Side-chain replacements in a nanobody against a Bacteroidota acetyltransferase

The target is an acetyltransferase from Bacteroidota, possibly a single domain of it: MKTAKELMLASEPYRAMGKELFEDRQYAKEELYKYNSLAPSKIKERNQIIKKLFAKTGSRLFIEPPFRCDYGYNIEIGDNFYANYNCTILDGAKVSIGENVMFAPNVSLFTAGHPIHATPRNEGVGICLSYYYRRQCMDRR

The starting nanobody, numbered sequentially along its chain, is: QVQLVESGGALVQPGGSLRLSCAASGFTLSEYLMRWYRQAPGKEREWVAGMYINGSVTSYEDSVKGRFTISRDDARNTVYLQMNSLKPEDTAVYYCNVQAGRDYWGQGTQVTVSS

Predicted complex (target, then binder):
């Protein structure tokens, strides 16, 4: 029997409320608390936190605080990624962001148990629904 | 290079105690989520214990709570699992894990609890 994390990484149905994934979300929250509390001049320190959390990044990135994600390790970004203020990525499934992508303020990516590829606009990105995550996406209104 | 090396696995009698060690290199333990997992013969790997926030937050799988204690020694860059009141169902290969953008695993250490 696979753990909830192993099921999530394999894109299989999983329960997000167990202790393992709760602990992963708490760890990401602690790191992002630090991220969002750093002075504006601490660009290197913010980038180091992102490179620590994300599964993959390019060499150049800039994410304006505040930033939130559930896990971090389900997120891969290409080179020259920019995200403006208030970006939220609920990465309960894989999120792949390509090269040279720029997010406007208030972009939200909500996975629904399936990978998404983001090409967001200045408005918030629409909800990605899957039958494995429908409850979570609907509760986020 | 991140490297995790477990040690301390042994054959012990039911009710006995054992301490596992996981020596880490290539990163500073206190900055990461450190975990123990175990895998019994013919079963999937299962989470056992976790520790983060410089060791101030610990959590345990229900079947080991009160019997197992995760801890660390920052000077030795080592995490421990103290296992007390061991039962036959604790027989498994025990793995150390760190999450740092991806999961890193040690090779595991065998714990066998039998009379």
């Amino acid at each position: 029997m696979k753990t909830a994390k192993e099921l999530m990484l394999a894109s299989e149905p999983y329960r997000a409320m167990g202790k393992e994934l709760f602990e992963d979300r708490q760890y990401a929250k602690e790191e992002l608390y630090k991220y969002n509390s750093l002075a504006p001049s601490k660009i290197k320190e913010r980038n180091q936190i992102i490179k620590k959390l994300f599964a993959k990044t390019g060499s150049r990135l800039f994410i304006e605080p505040p930033f939130r994600c559930d896990y971090g390790y389900n997120i891969e970004i290409g080179d020259n990624f920019y995200a403006n203020y208030n970006c939220t990525i609920l990465d309960g499934a894989k999120v792949s962001i390509g090269e040279n992508v720029m997010f406007a303020p208030n972009v939200s990516l909500f996975t629904a148990g399936h990978p998404i590829h983001a090409t967001p606009r200045n408005e918030g990105v629409g909800i990605c629904l899957s039958y494995y995550y429908r409850r979570q996406c609907m509760d986020r209104r | 290079q991140v490297q995790l090396v477990e040690s301390g696995g042994a054959l012990v009698q039911p009710g006995g105690s054992l301490r596992l060690s996981c020596a880490a290199s290539g990163f500073t333990l206190s900055e990461y989520l450190m975990r123990w997992y175990r895998q019994a013969p013919g079963k999937e790997r299962e989470w056992v214990a976790g520790m983060y926030i410089n060791g101030s937050v610990t959590s345990y799988e229900d079947s080991v709570k009160g019997r197992f204690t995760i801890s660390r020694d920052d000077a030795r860059n080592t995490v421990y699992l103290q296992m007390n009141s061991l039962k036959p169902e604790d027989t498994a290969v025990y793995y150390c894990n760190v999450q740092a953008g991806r999961d890193y695993w040690g090779q595991g250490t065998q714990v066998t609890v039998s009379s």

All structures and binding effects here are computed estimates that only experiments could confirm.

With the starting nanobody as the template, the first variant, Y52V + G101E, scores far below it. In the template, Y52 of the binding loop CDR2 lies against target E23, Q26 and Y27, while G101 of CDR3 makes a backbone-to-backbone hydrogen bond with target K52. The variant has no reliable predicted placement, so its contacts are unknown. Valine may cover too little surface, or glutamate may disturb a backbone shape that suits glycine.

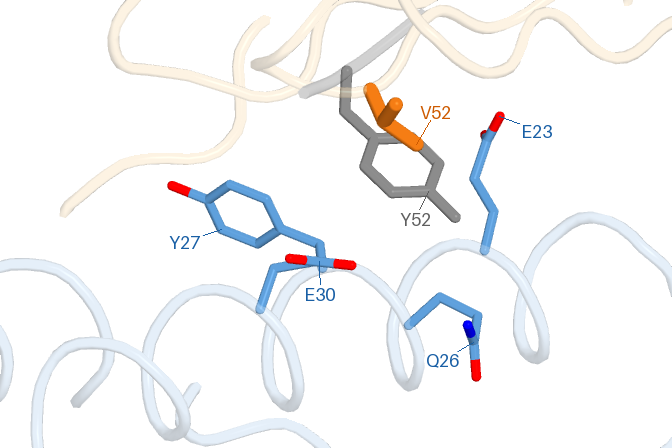
Y52V overlaid on the template's pose near target E23, Q26, Y27 and E30, with the old side chain gray, the new one orange and target residues blue. Here and below, any dashes link polar atoms that lie close in one sampled model; a bond that most other predictions lack is treated as absent in the text.

R35K + Y52F + G101L has a much lower predicted affinity. Template R35, in CDR1, forms salt bridges with target E23 and D24 and hydrogen-bonds to the backbone of target E20. Arginine's broad charged end can reach several partners at once, which lysine does less readily. That may matter here, but the variant's pose is uncertain and any of the replacements could be responsible.

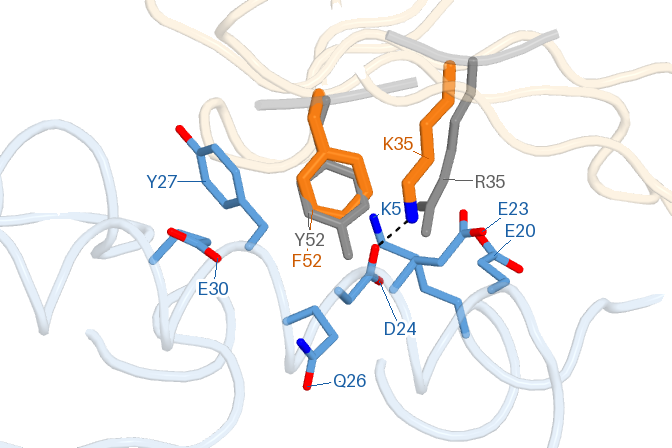
R35K + Y52F with target K5, E20, E23, D24, Q26, Y27 and E30.

I53Q scores about level with the template, which is kept. In CDR2, isoleucine rests against target E30. Glutamine keeps that contact, touches target Y27, and adds hydrogen bonds to the target's Y27 backbone and E31. Elsewhere, binder W47 gains contact with target E23, but binder E31 and Y52 both lose contacts with target Y27, so gains and losses may cancel.

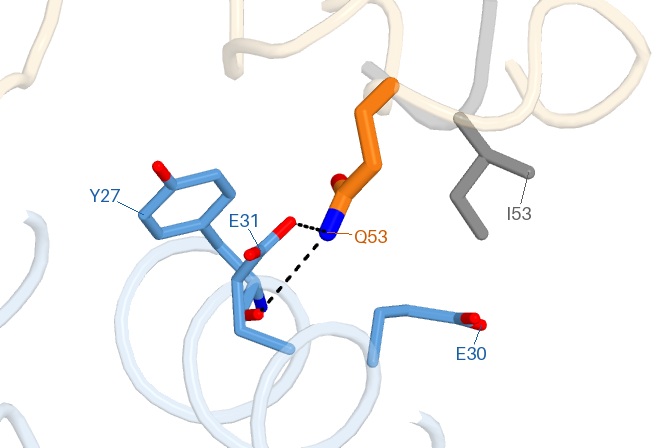
I53Q with target Y27, E30 and E31.

With Y52L + Q99R + A100G, the modelled interaction gets stronger. In CDR3, R99 keeps glutamine's contact with target Y73 and adds a salt bridge to target D24, despite sitting near the target's positive K5. L52 retains only target Q26 of the tyrosine's partners, and G100, like the alanine before it, only grazes the target. Binder I53 now reaches target Y27, while binder E31 loses its hydrogen bond there. The added charge pair may help, though no replacement is tested alone. This variant becomes the template.

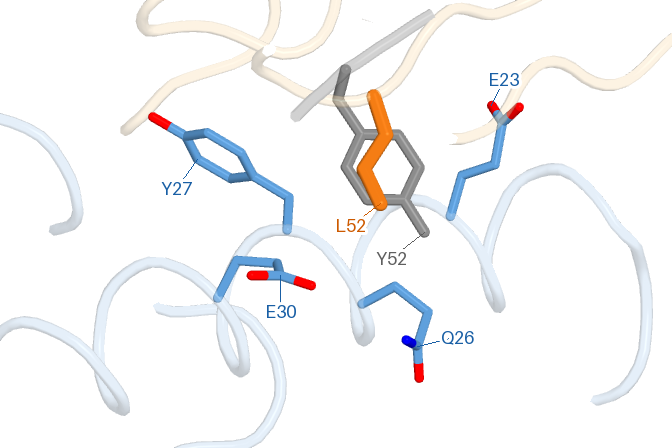
Y52L with target E23, Q26, Y27 and E30.

L33W + G50K scores far below the new template. L33, in CDR1, nestles against target E23 and Y27, and G50, in CDR2, just brushes target E23. A lysine near that acid might look attractive, but both replacements add considerable bulk. No dependable pose emerges, so crowding is only a likely explanation.

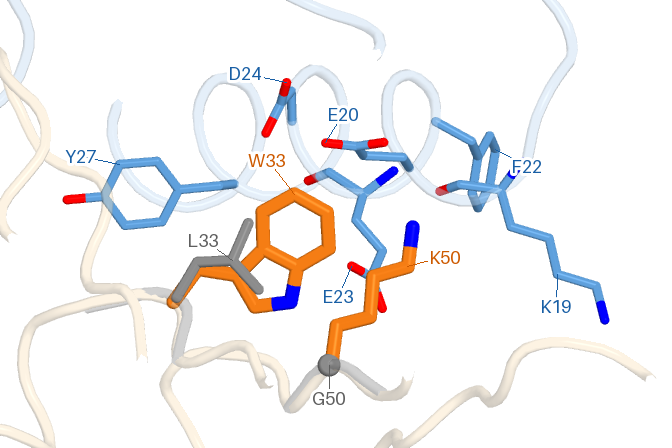
L33W + G50K overlaid on the template's pose, with target K19, E20, F22, E23, D24 and Y27.

For R35Y + I53T + G100N, predicted affinity is far lower. Tyrosine cannot reproduce the salt bridges from binder R35 to target E23 and D24, threonine offers target Y27 and E30 less surface than isoleucine, and asparagine adds a side chain close to the target in CDR3. These are inferences from the template, since the variant cannot be placed with confidence.

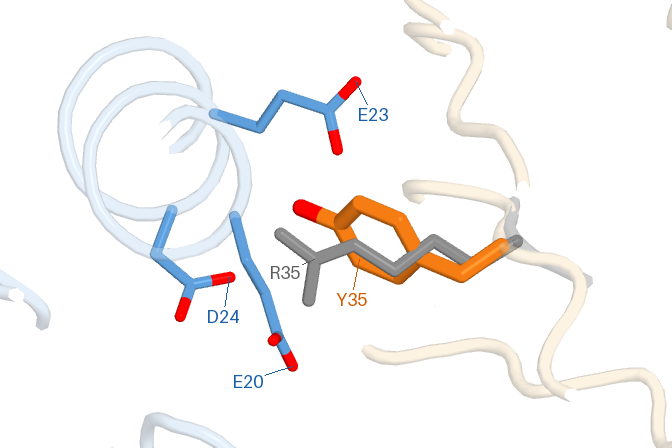
R35Y overlaid on the template's pose, with target E20, E23 and D24.

L33W + G101F makes the modelled interaction much weaker. Large rings replace both the leucine beside target E23 and Y27 and the glycine whose backbone bonds to target K52, and the resulting pose is unclear. Tryptophan at binder position 33 has now fared poorly with different companions, which suggests it is too large without isolating its effect.

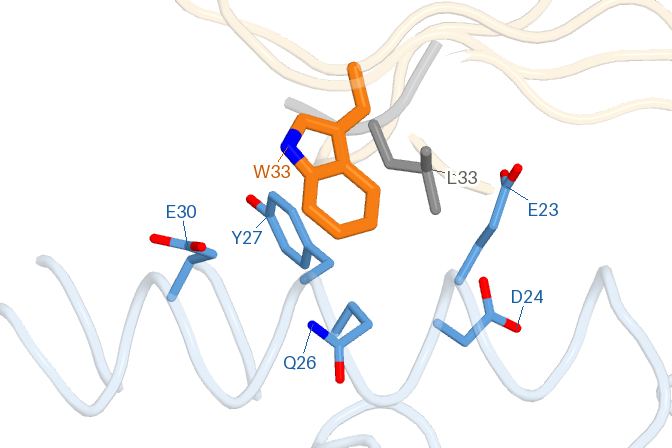
L33W with target E23, D24, Q26, Y27 and E30.

R35N + I53D + R99W scores far below the template. It removes both arginines that pair with target D24 and puts a negative charge beside target E30. Although no trustworthy complex is predicted, lost attraction and added repulsion would plausibly suit this acidic helix badly.

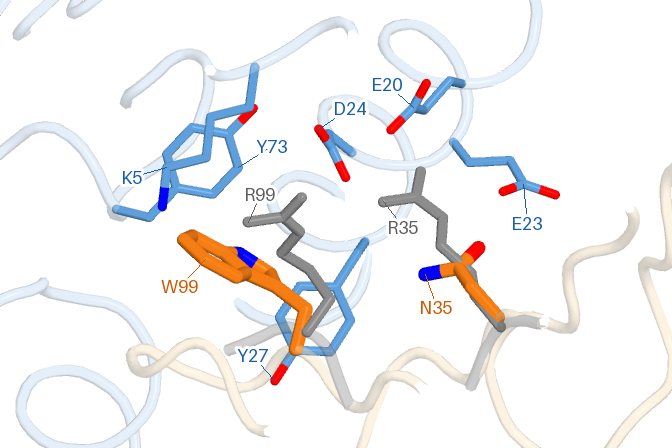
R35N + R99W overlaid on the template's pose, with target K5, E20, E23, D24, Y27 and Y73.

G50N gives a far lower predicted affinity. The template's glycine hardly touches target E23, yet this replacement alone leaves the nanobody without a well-defined pose. Together with the variant containing G50K, it suggests that there is little room here, or that the backbone needs glycine's flexibility. A residue can matter even when it makes almost no contact.

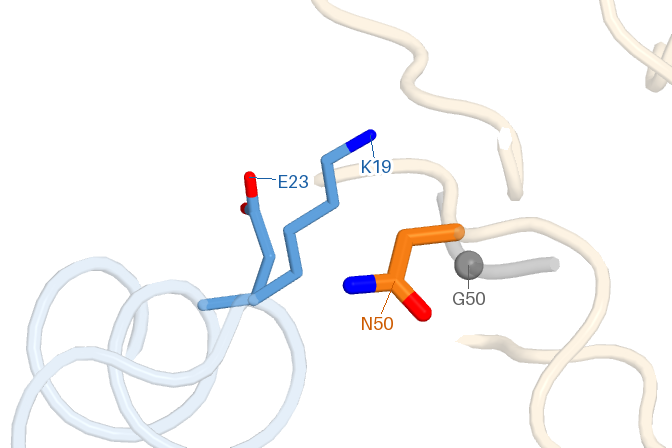
G50N with target K19 and E23.

I53Q, now made on the template carrying Y52L + Q99R + A100G, scores above it. Glutamine preserves isoleucine's contacts with target Y27 and E30 and again hydrogen-bonds to the target's Y27 backbone and E31, as suits an amide facing polar groups. This time no contacts are lost elsewhere, and target E23 gains a hydrogen bond from binder W47 and closer contact with binder S59. The value of this replacement therefore seems to depend on the surrounding residues. Q53 joins the template.

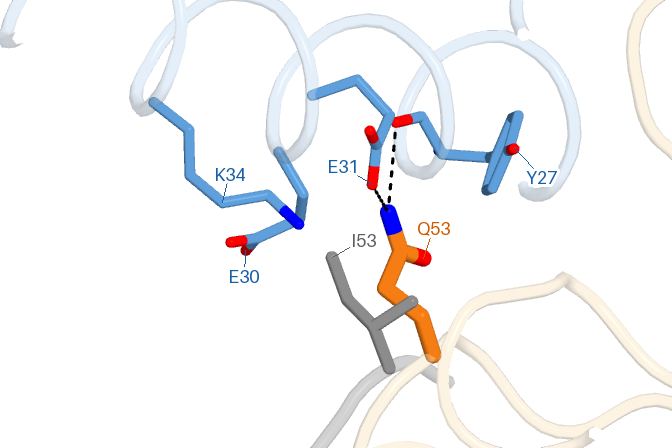
I53Q with target Y27, E30, E31 and K34.

With E31G + Q53I, the modelled interaction gets much weaker. Isoleucine still lies against target Y27, E30 and E31 but cannot make glutamine's hydrogen bonds. Binder R35 also loses a salt bridge to target E20, and binder L52 and S59 lose contacts. In CDR1, G31 keeps the backbone hydrogen bond to target K52. Undoing the previous gain probably explains part of the drop, and glycine may add to it by loosening the loop.

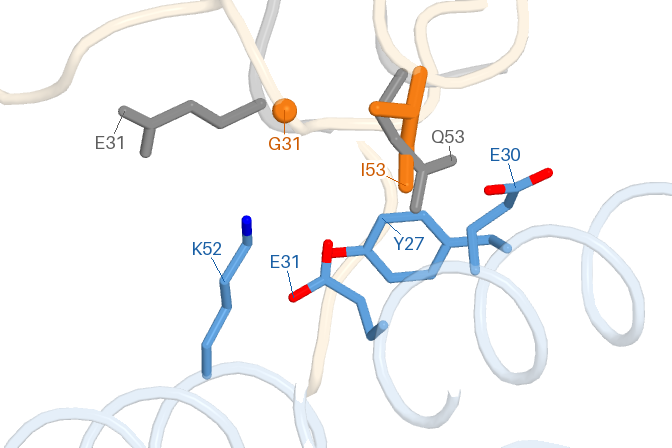
Binder E31G + Q53I with target Y27, E30, E31 and K52.

Predicted affinity is much lower for L33P + D103G. Proline keeps leucine's contact with target Y27 but not with target E23. Binder W47 also lets go of E23, while binder L52 shifts toward it from target Y27. Position 103, in CDR3, has no lasting target contact before or after. The contacts thus point toward proline, which also constrains the backbone, although D103G may contribute.

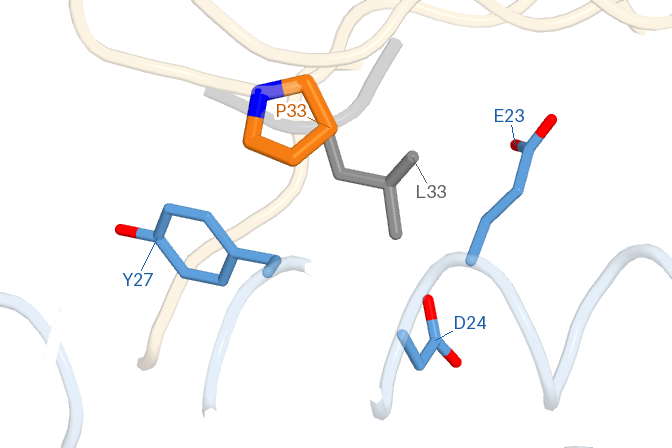
L33P with target E23, D24 and Y27.

Y32Q + R35K + G101R scores far below the template. K35 keeps a salt bridge to target D24 but loses arginine's links to target E20 and E23, and it sits near the like charge of target K5. In CDR1, Q32 only skims target K52, against which the tyrosine rested, and R101 bonds to the backbone of target K51 in place of K52. Binder R99 also loses its salt bridge to target D24. Contacts gained elsewhere do not compensate, and positive charge alone seems insufficient at position 35.

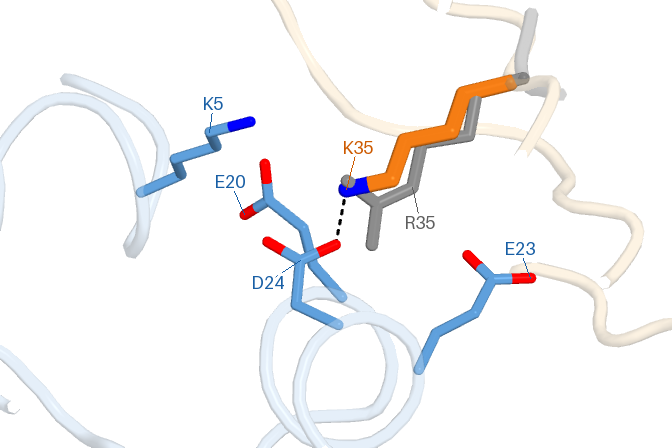
R35K with target K5, E20, E23 and D24.

The modelled interaction gets far weaker with Y32Q + R35Y + G100L. The binder gives up the ring beside target K52 and the charge facing target E20, E23 and D24, while leucine adds bulk where glycine approaches the target. Any of these could hurt, and the pose is too uncertain to separate them.

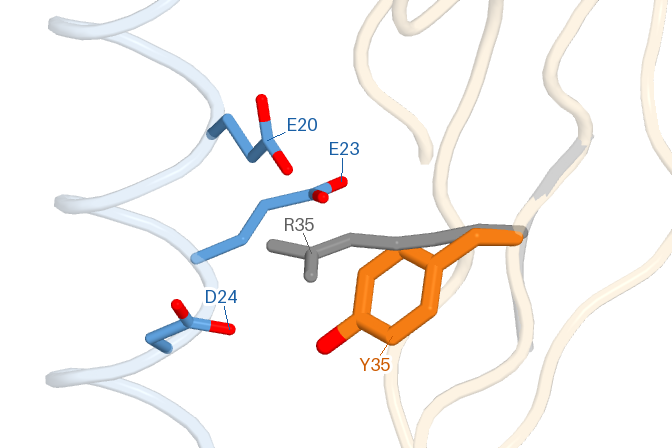
R35Y overlaid on the template's pose, with target E20, E23 and D24.

E31Y + Q53H + S59N has a lower predicted affinity than the template. H53 keeps most of glutamine's contacts, including the hydrogen bond to target E31, but loses the one to the backbone of target Y27. The backbone hydrogen bond from binder position 31 moves from target K52 to Y27, and N59, in CDR2, adds a hydrogen bond to target E23. The lost bonds may be worth more than the new ones, but the contacts do not settle this.

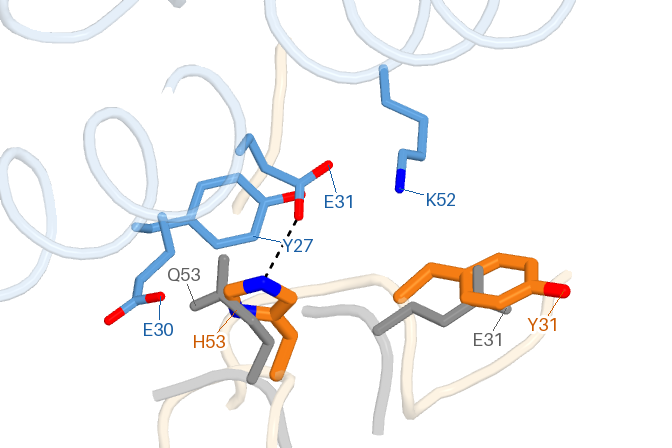
Binder E31Y + Q53H with target Y27, E30, E31 and K52.

G55A leaves predicted affinity about unchanged, and the template stays. Neither residue holds a contact with the target from this CDR2 position, so an extra methyl group appears to be tolerated. Elsewhere, binder Y37 and E44 pick up target T3 and M1, while binder R35 loses its salt bridge to target E20 and binder S59 its contact with target E23.

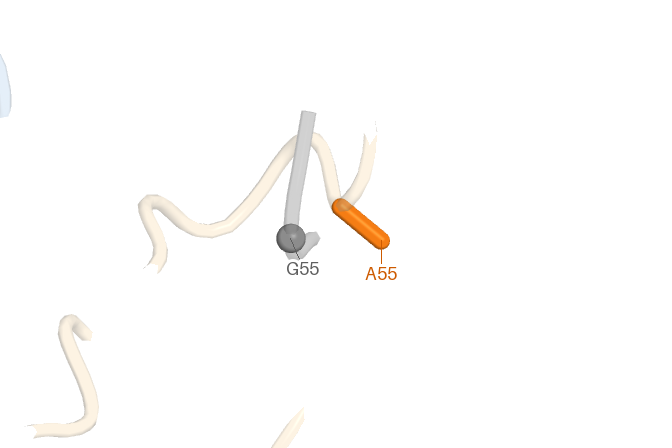
G55A, with no target residue near enough to be drawn.

L29V + D103E scores above the template and takes its place. These conservative replacements shorten a hydrophobic side chain in CDR1 and lengthen an acidic one in CDR3. Neither position steadily touches the target before or after, and the salt bridges from binder R35 to target E20 and from binder R99 to target D24 are lost. The contacts do not explain the gain, though an effect on loop shape is possible.

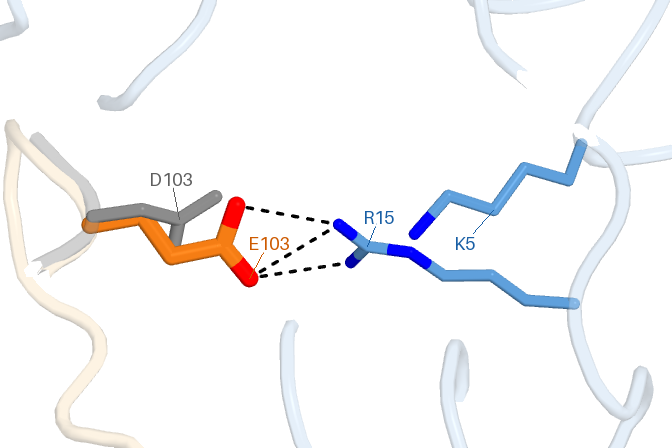
D103E with target K5 and R15.

The best design overall carries L29V + Y52L + I53Q + Q99R + A100G + D103E, scores far above the starting nanobody and has a confidently predicted interface. Its sequence is: QVQLVESGGALVQPGGSLRLSCAASGFTVSEYLMRWYRQAPGKEREWVAGMLQNGSVTSYEDSVKGRFTISRDDARNTVYLQMNSLKPEDTAVYYCNVRGGREYWGQGTQVTVSS

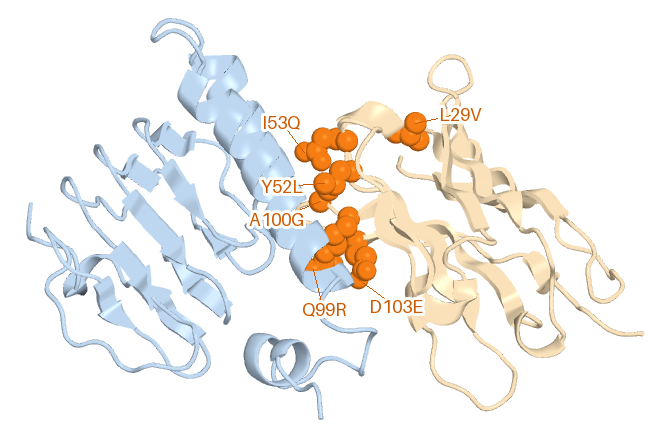
The whole final complex, with the target pale blue, the binder pale orange and side chains that differ from the start as orange spheres.

Against this target, the predictions favor a binder that meets the acidic helix with positive charge and hydrogen bonds. Arginine at binder position 35 pairs with target E23 and D24 and bonds to the E20 backbone. Glutamine at binder position 53 bonds to the target's Y27 backbone and E31, a benefit seen in the company of binder L52, R99 and G100. Leucines at binder positions 33 and 52 cover target E23, Q26 and Y27 between them. Binder Y37, W47, S59, Y60 and D62 hold target K19, E20 and E23, while binder Y32 and the backbones of binder E31 and G101 hold target K52. Binder R99 rests on target Y73, and its salt bridge appears dispensable. Binder V29 and E103 are favored as a pair, for reasons that remain unclear.

The predictions also favor keeping glycine at binder position 50, where asparagine alone causes a large drop. They argue against replacing binder R35, putting tryptophan or proline at position 33, or adding bulk at positions 100 and 101, although each of those warnings rests on variants with several replacements.